# An antibody Fv against acylphosphatase

The target is an acylphosphatase from Bacillaceae: MKCVQMVVGGKVQGVGFRLSAAEIARNLELVGFVRNEADGTVRVDAEGDPDRVEQFIQQIRKGPNSFVKVKQVDLKYLEKQQGFKRFEVR

The starting Fv is: VH: EVQLVESGGGLVQPGGSLRLSCAASGYTFSNYALHWVRQAPGKGLEWVARVNINSGSPSYNQKFKGRFTLSVDNSKNTAYLQMNSLRAEDTAVYYCARDDLDWWGQGTLVTVSS VL: DIQMTQSPSSLSASVGDRVTITCRSSQSITYDSGVTLFHWYQQKPGKAPKLLIYTGKYLASGVPSRFSGSGSGTDFTLTISSLQPEDFATYFCSQQLGTVFTFGQGTKVEIK

Structure prediction before any mutation:
């Protein structure tokens, strides 16, 4: 079990990022959420299998669709899972 | 709960103008883009325009060729669709919808008729 | 521009029936990530559309499990495994390309 919080900056709001991230996370059987933030970033929390969490992070860094331009990912690993039951689009 | 409430629809003559409003609540308005989508009676859905709330930067379906202008008032959590030079084929229910079209309002009817 | 064609345009079915609606886009839009921004909406008479399935296969929050989506490339399918009275509605497919959405013409599902 690995748990991550990401704050993703760049051209990331209003370009299908949330639904794209949710598809990738659910394909990887991860739970968590994705949410837009007031400062123009997108928050992504994910937890699940360590290898799949790392795959998810790499896909987010690349940009999940061609209209997304990721310039920065602030990443924090957590020691404890947050207890999500599904992956939510917020 | 997320709510989007459209208003400002009504009967207008061809060539006339009308301003629609979309009042948002239940979420942080500035975090999500806002779209207008319309539906002519008995017909399908047609995307009209969208705006990033923070930047106020709109984009439009080219079909409308500058007749429609989208704007926002962040202090009122409200987006507006200014429609000018209206034609009979603009008769439709106009919906506002959030971001990736994950939440929709109930719509407001615009009728363009002599 | 992307053209979306649904089939059929309308259908009649009984409560309990399995219902299948297809949608074909004029272009295959799958990103390198494997993501496909293809969505299904349900619109009940007199109501606004409601997101039903996003990205071709995942249910939106609160959507009953009798709904499912499948497909890839240009061809996508919405299935209702056991039609209920509250499911008669018009269903629209949609393709999202960045900030722009296109819609299929709709499929009206009527109860016999």
């Amino acid at each position: 079990m690995k748990c991550v919080q990401m704050v993703v900056g760049g051209k990331v709001q209003g370009v299908g990022f949330r639904l794209s991230a949710a598809e990738i996370a659910r394909n990887l059987e991860l739970v968590g959420f994705v949410r837009n933030e007031a400062d123009g970033t997108v928050r992504v929390d994910a937890e699940g299998d360590p290898d799949r969490v790392e795959q998810f992070i790499q896909q987010i860094r690349k940009g999940p669709n061609s209209f997304v331009k990721v310039k920065q990912v602030d990443l924090k690993y957590l020691e404890k899972q947050q207890g999500f039951k599904r992956f939510e689009v917020r | 709960e997320v709510q989007l409430v459209e208003s400002g629809g009504g009967l207008v003559q061809p060539g006339g103008s009308l301003r629609l409003s979309c009042a948002a609540s239940g979420y942080t308005f500035s975090n999500y883009a806002l779209h207008w989508v319309r539906q002519a009676p008995g017909k399908g859905l047609e995307w009209v325009a969208r705006v990033n709330i923070n930047s106020g930067s709109p984009s439009y379906n080219q079909k409308f060729k500058g007749r429609f202008t989208l704007s926002v008032d962040n202090s009122k959590n409200t987006a507006y669709l200014q429609m000018n030079s209206l034609r009979a084929e603009d008769t439709a229910v106009y919906y506002c919808a959030r971001d990736d079209l994950d939440w929709w309002g109930q719509g407001t009817l615009v009728t363009v008729s002599s | 521009d992307i053209q979306m064609t649904q089939s059929p345009s309308s259908l009649s079915a009984s409560v309990g029936d399995r219902v299948t609606i297809t949608c074909r886009s004029s272009q295959s839009i799958t990103y390198d990530s494997g993501v496909t921004l293809f969505h299904w909406y349900q619109q009940k008479p007199g109501k606004a559309p409601k997101l039903l399935i996003y990205t071709g296969k995942y249910l939106a929050s609160g959507v009953p499990s009798r709904f499912s989506g499948s497909g890839s490339g240009t061809d996508f399918t919405l299935t209702i495994s056991s039609l209920q009275p509250e499911d008669f509605a018009t269903y629209f497919c949609s393709q999202q390309l960045g900030t722009v959405f296109t819609f299929g013409q709709g499929t009206k599902v009527e109860i016999k």

Binder residues are marked HC or LC for heavy or light chain, and unmarked residues are the target's. Numbering is sequential along each chain.

The light chain lies along the target helix running from Arg18 to Asn27 and reaches the Pro64 to Phe67 loop. The heavy chain meets Arg18 and Leu19, the stretch from Asn36 to Ala38, and the terminal Arg90. All structures here are predicted, and each effect comes from comparing computed interfaces, with nothing measured.

## The heavy chain around Arg18

The first mutant has serine in place of HC Tyr32, which rests against Arg18, Asn36 and Arg90 and hydrogen-bonds to the Arg90 backbone. This tends to worsen predicted binding. Serine only grazes Gln13, and HC Asn31 loses hold of Asn36, despite some new contacts nearby. The ring probably both fills space and positions its loop.

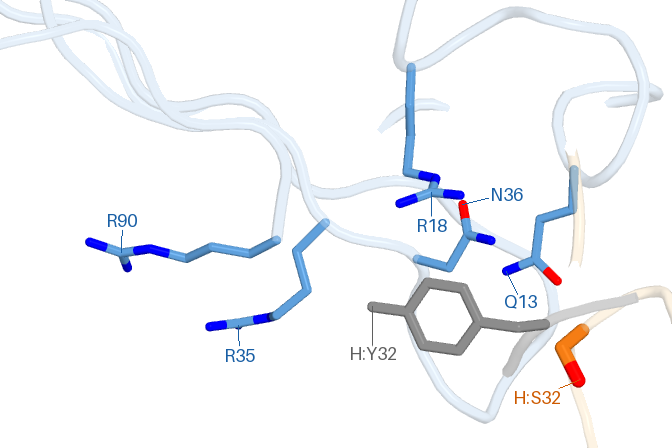
Serine (orange) in place of HC Tyr32 (gray), with target residues including Arg18, Asn36 and Arg90 in blue. Here and below, any dashes link polar atoms that lie close in one sampled model; the text counts only contacts that most of the models share.

Next is glycine in place of HC Asp99, a CDR-H3 residue that lies against Arg18 and forms a salt bridge with it. The modelled grip loosens sharply. No reliable pose emerges, so I can only infer that the missing carboxylate is responsible.

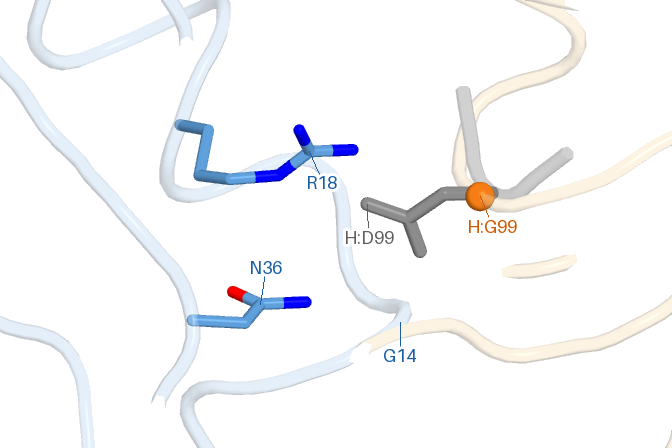
Glycine in place of HC Asp99, near Gly14, Arg18 and Asn36.

Tyrosine in place of HC Asp99 swaps the same Arg18 salt bridge for an aromatic side chain. On this prediction, the Fv plausibly binds far worse. Its placement is again uncertain, but bulk seems a poor substitute for charge.

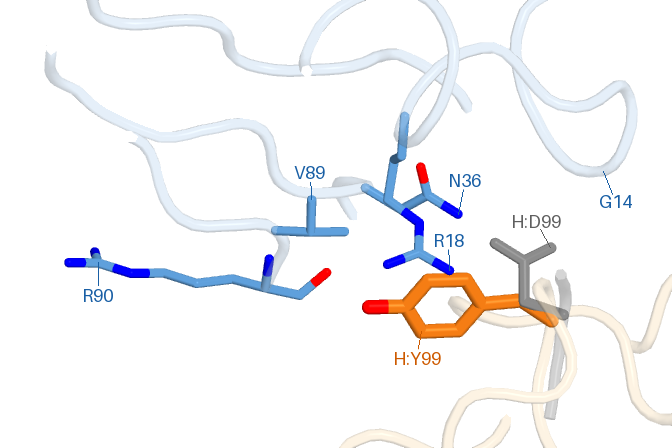
Tyrosine in place of HC Asp99, overlaid on the baseline pose with Gly14, Arg18 and Asn36.

## Along the edges of the site

Glycine in place of HC Ser30 alters a residue that just brushes Ala38. Compared with the baseline, still the starting Fv, predicted affinity is essentially unchanged. Glycine makes only glancing contact with Gln13, suggesting that neither residue contributes much.

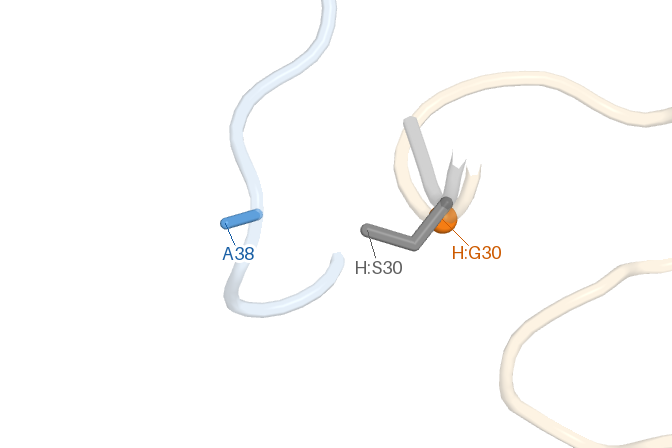
Glycine in place of HC Ser30, beside Ala38.

In CDR-L2, glycine in place of LC Lys57 removes a side chain that hydrogen-bonds to Asn27. With this mutation, the Fv is expected to grip far worse. There is no dependable pose to inspect; the lost bond, a more flexible loop, or both could be responsible.

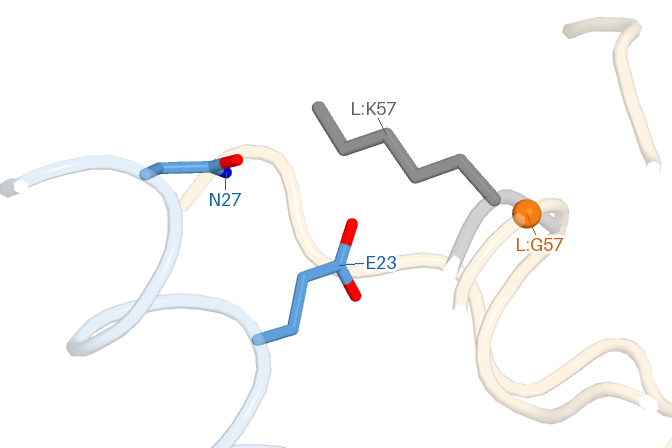
Glycine in place of LC Lys57, with Glu23 and Asn27.

Alanine in place of LC Tyr31 takes away a ring that leans on Asn65 and Ser66. The mutation is computed to be roughly affinity-neutral. Alanine still touches Asn65, while LC Ile29 picks up Phe67 and LC Leu37 reaches Gly16 and Asn65. These gains may offset the ring and neighbouring contacts lost at Pro64 and Glu23. The baseline keeps its tyrosine.

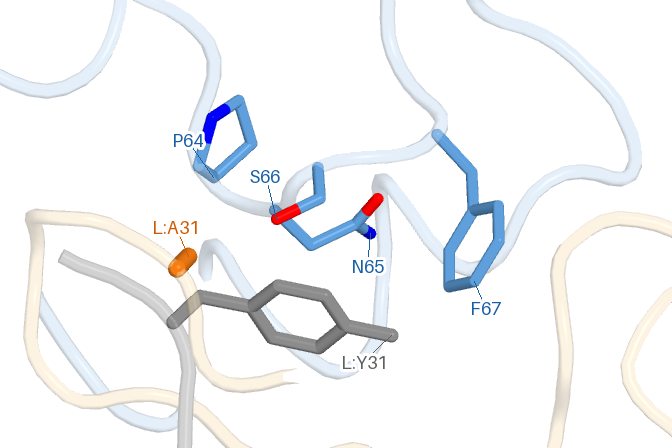
Alanine in place of LC Tyr31, beside the Pro64 to Phe67 loop.

In CDR-H2, threonine in place of HC Asn52 changes a residue that hardly reaches Gln13. This tends to leave predicted binding alone. Threonine finds no consistent partner, so there was probably little to lose, and it is not carried forward.

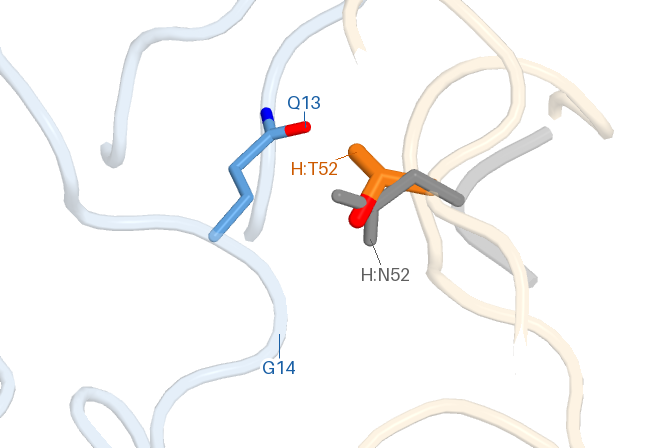
Threonine in place of HC Asn52, near Gln13 and Gly14.

## Beside Arg26 and the start of the helix

Now take aspartate in place of LC Leu59, which contacts Arg26 through a hydrogen bond from its own backbone. The modelled grip tightens, and this mutant becomes the baseline. Aspartate keeps that bond and adds a salt bridge to Arg26. The likely benefit is a complementary charge beside an arginine that the backbone already holds.

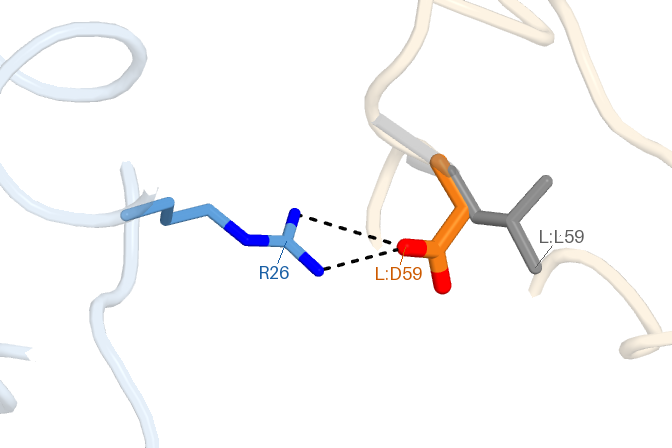
Aspartate in place of LC Leu59, with Arg26.

Lysine in place of HC Asp100 reverses the charge of a residue that, in this baseline, touches Leu19 and hydrogen-bonds to the Gly16 backbone. Far weaker binding is the plausible reading of the prediction. The complex has no well-defined pose. I suspect lysine is unwelcome beside Arg18 and the start of a helix, where backbone amides generally favor anions.

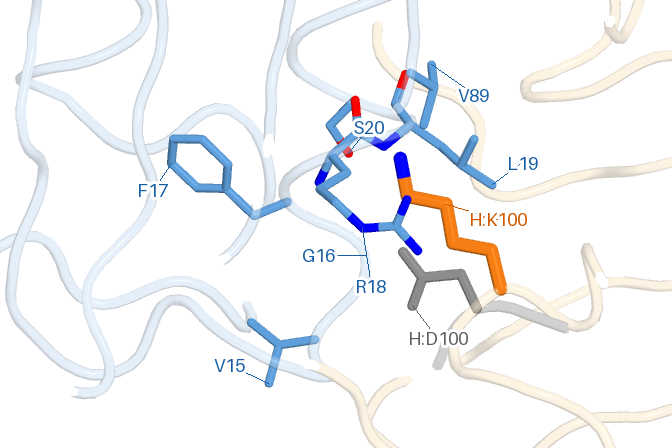
Lysine in place of HC Asp100, overlaid on the baseline pose with Gly16, Arg18 and Leu19.

Glutamate in place of HC Asp99 lengthens an acid that now bonds to the Gly14 backbone as well as pairing with Arg18. Against the baseline, this mutant shows a gain in predicted affinity and is carried forward. Glutamate retains both interactions, settles against Gly14 and hydrogen-bonds to Asn36, while its backbone bonds to Arg18. HC Tyr32 also gains a bond to the Asn36 backbone. The extra methylene apparently lets the same charge reach more partners.

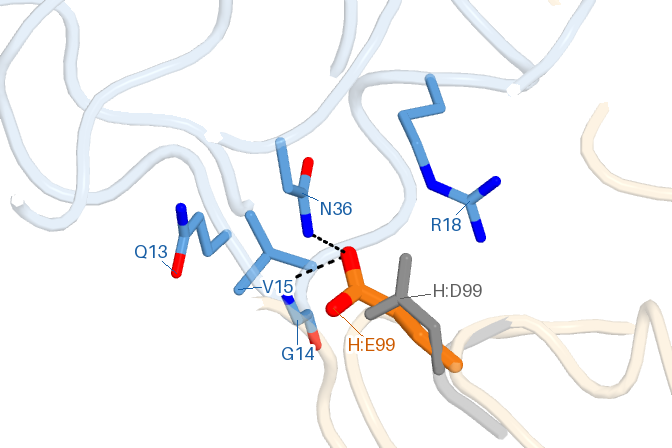
Glutamate in place of HC Asp99, with Gly14, Arg18 and Asn36.

## The Asn36 strand and the arginines

Tyrosine in place of HC Asn31 alters a residue lying along Asn36, Glu37 and Ala38. The asparagine's side chain bonds to the backbones of Asn36 and Ala38, and its own backbone bonds to Asn36. With tyrosine, the Fv is expected to grip far worse. The packing and main-chain bond survive, but the side-chain bonds go, as does the bond from HC Tyr32 to Asn36. The ring may be too bulky for the loop to seat well.

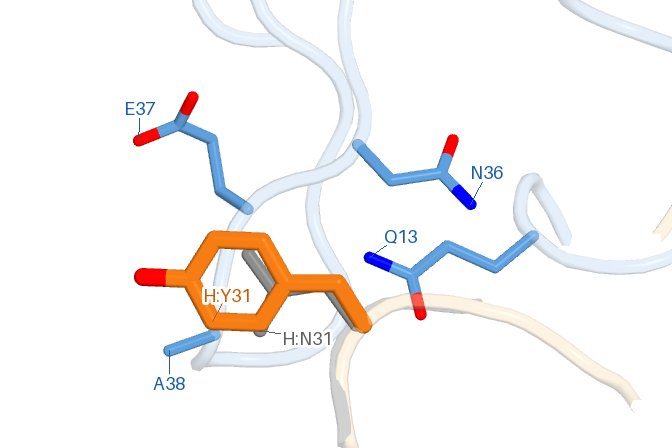
Tyrosine in place of HC Asn31, beside Asn36, Glu37 and Ala38.

Tyrosine in place of HC Glu99 removes the acid linking Gly14, Arg18 and Asn36. It is computed to be strongly affinity-reducing. No trustworthy pose results, but as with the earlier tyrosine here, a neutral ring presumably cannot do a carboxylate's work.

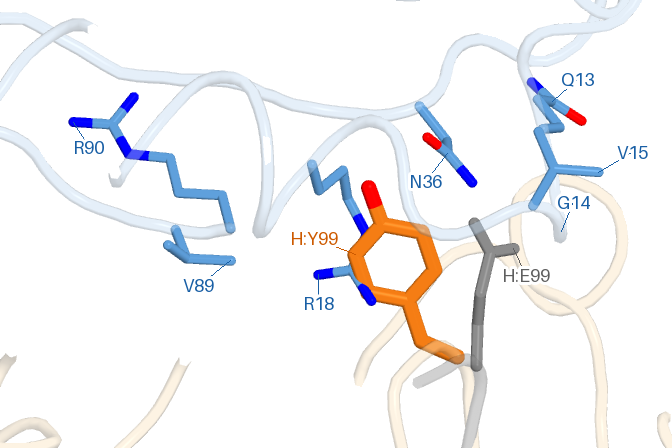
Tyrosine in place of HC Glu99, overlaid on the baseline pose with Gly14, Arg18 and Asn36.

Consider lysine in place of HC Asn31, again replacing the amide bonded to the Asn36 and Ala38 backbones. This tends to worsen predicted binding. Lysine gains a salt bridge to Glu37 but sits near the positive Arg35. HC Tyr32 again loses its Asn36 bond, and light-chain contacts with Arg26 and Asn27 slip. Repulsion and length probably outweigh the new ion pair.

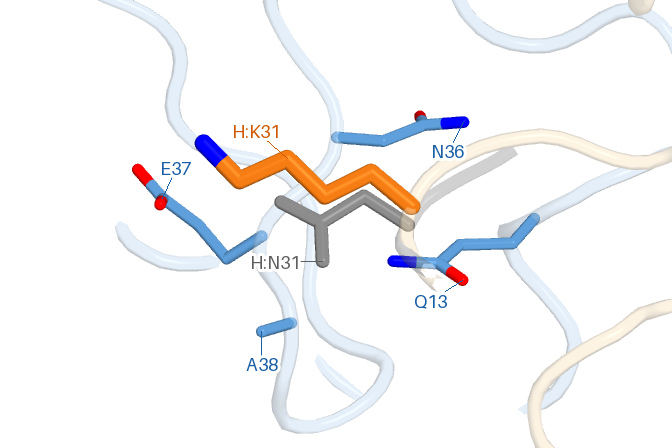
Lysine in place of HC Asn31, beside Asn36, Glu37 and Ala38.

Glutamate in place of LC Asp59 extends an acid that by now pairs with both Arg26 and Arg86. The modelled grip neither tightens nor loosens appreciably, so aspartate stays. Glutamate keeps the backbone bond and salt bridge to Arg26 but gives up Arg86, suggesting that Arg26 is the more important partner.

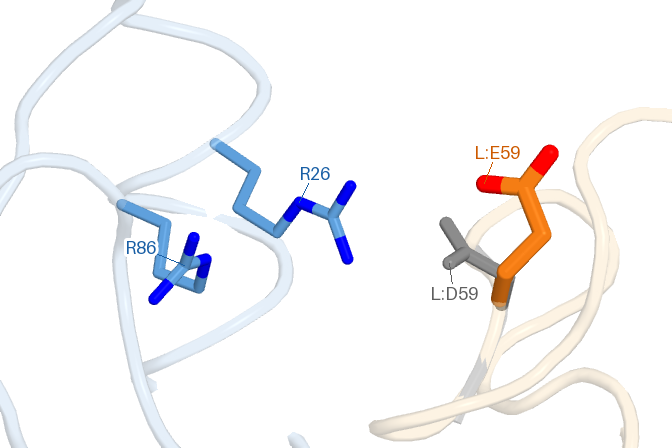
Glutamate in place of LC Asp59, with Arg26 and Arg86.

Glutamine in place of HC Glu99 keeps the shape of the residue contacting Gly14, Arg18 and Asn36 while removing its charge. As modelled, this Fv plausibly binds far worse. It cannot be placed with confidence, but so close a substitution argues that the negative charge itself matters.

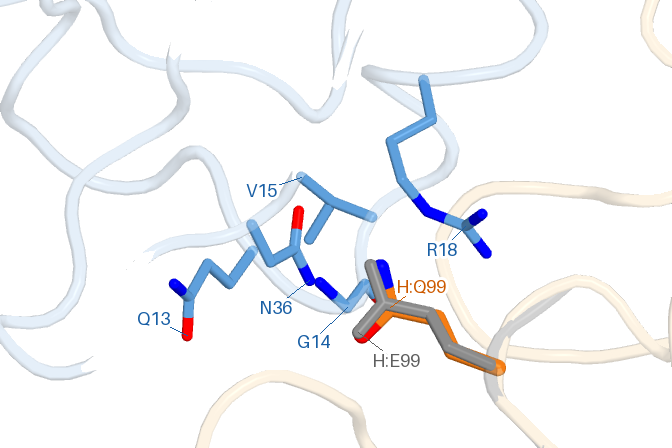
Glutamine in place of HC Glu99, overlaid on the baseline pose with Gly14, Arg18 and Asn36.

Alanine in place of HC Asn31 trims away the amide that bonds to the Asn36 and Ala38 backbones. Relative to the baseline, predicted affinity rises, and the mutation is kept. Alanine preserves the main-chain bond to Asn36 and fits against Asn36 and Glu37, while HC Thr28 now meets Ala38. HC Tyr32 keeps the Asn36 bond it lost with tyrosine or lysine next door. The amide's bonds therefore look dispensable, and a small residue probably lets the loop sit better.

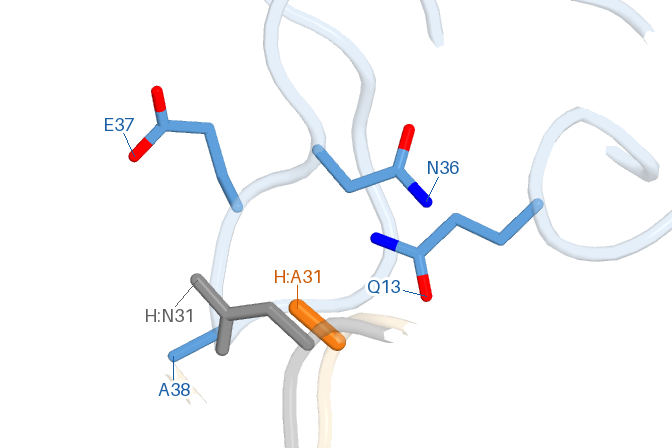
Alanine in place of HC Asn31, beside Asn36, Glu37 and Ala38.

Tyrosine in place of HC Arg98 removes a positive charge lying close to Arg18. The prediction marks it as affinity-reducing. Tyrosine rests on Arg18 and hydrogen-bonds to Asn36, and the neighbouring acids gain contacts. However, HC Ala31 loses its bond and packing with Asn36, and HC Thr28 leaves Ala38. Disturbing CDR-H1 seems to cost more than relieving the repulsion earns.

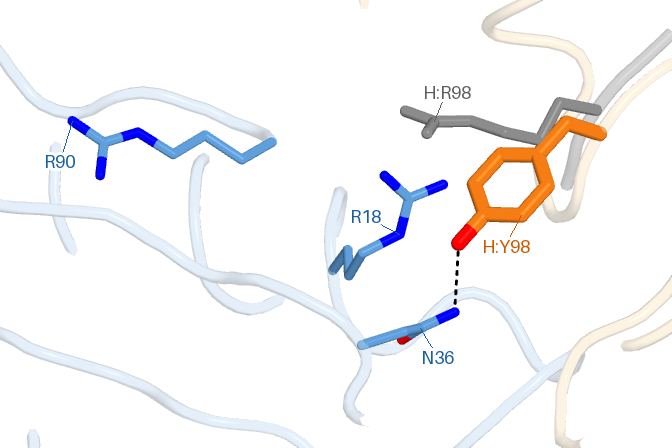
Tyrosine in place of HC Arg98, with Arg18, Asn36 and Arg90.

## The interface as a whole

The best design combines aspartate in place of LC Leu59, glutamate in place of HC Asp99 and alanine in place of HC Asn31. Its interface is modelled confidently, and it is predicted to bind far better than the start.

Its sequence is: VH: EVQLVESGGGLVQPGGSLRLSCAASGYTFSAYALHWVRQAPGKGLEWVARVNINSGSPSYNQKFKGRFTLSVDNSKNTAYLQMNSLRAEDTAVYYCAREDLDWWGQGTLVTVSS VL: DIQMTQSPSSLSASVGDRVTITCRSSQSITYDSGVTLFHWYQQKPGKAPKLLIYTGKYDASGVPSRFSGSGSGTDFTLTISSLQPEDFATYFCSQQLGTVFTFGQGTKVEIK

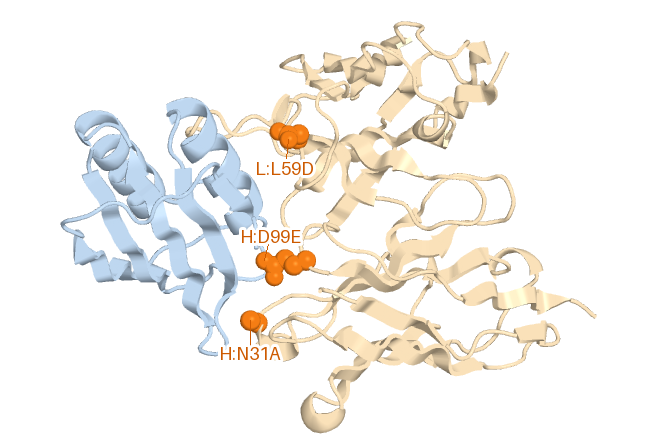
The final complex, with the target pale blue, the binder pale orange and the mutated side chains as orange spheres.

The predictions favor acids facing this target's arginines. HC Glu99, HC Asp100 and HC Asp102 gather around Arg18; in the final model the two aspartates supply the salt bridges, while the glutamate hydrogen-bonds to Gly14, Arg18 and Asn36. At HC 99, glutamate is preferred to aspartate, and glycine, tyrosine and glutamine all fare badly, as does lysine at HC 100. At LC 59, either acid suits Arg26.

Along the Asn36 strand, the models favor a small residue at HC 31, the ring of HC Tyr32, and arginine over tyrosine at HC 98. LC Tyr54 and LC Tyr58 cover the helix, though neither is tested, and nearby LC Lys57 is much preferred to glycine. HC 30, HC 52 and LC 31 each tolerate the substitution tried. For predicted affinity, avoid removing the negative charge at HC 99 or reversing it at HC 100, adding bulk at HC 31, and gaining a local contact at the expense of CDR-H1's hold on Asn36.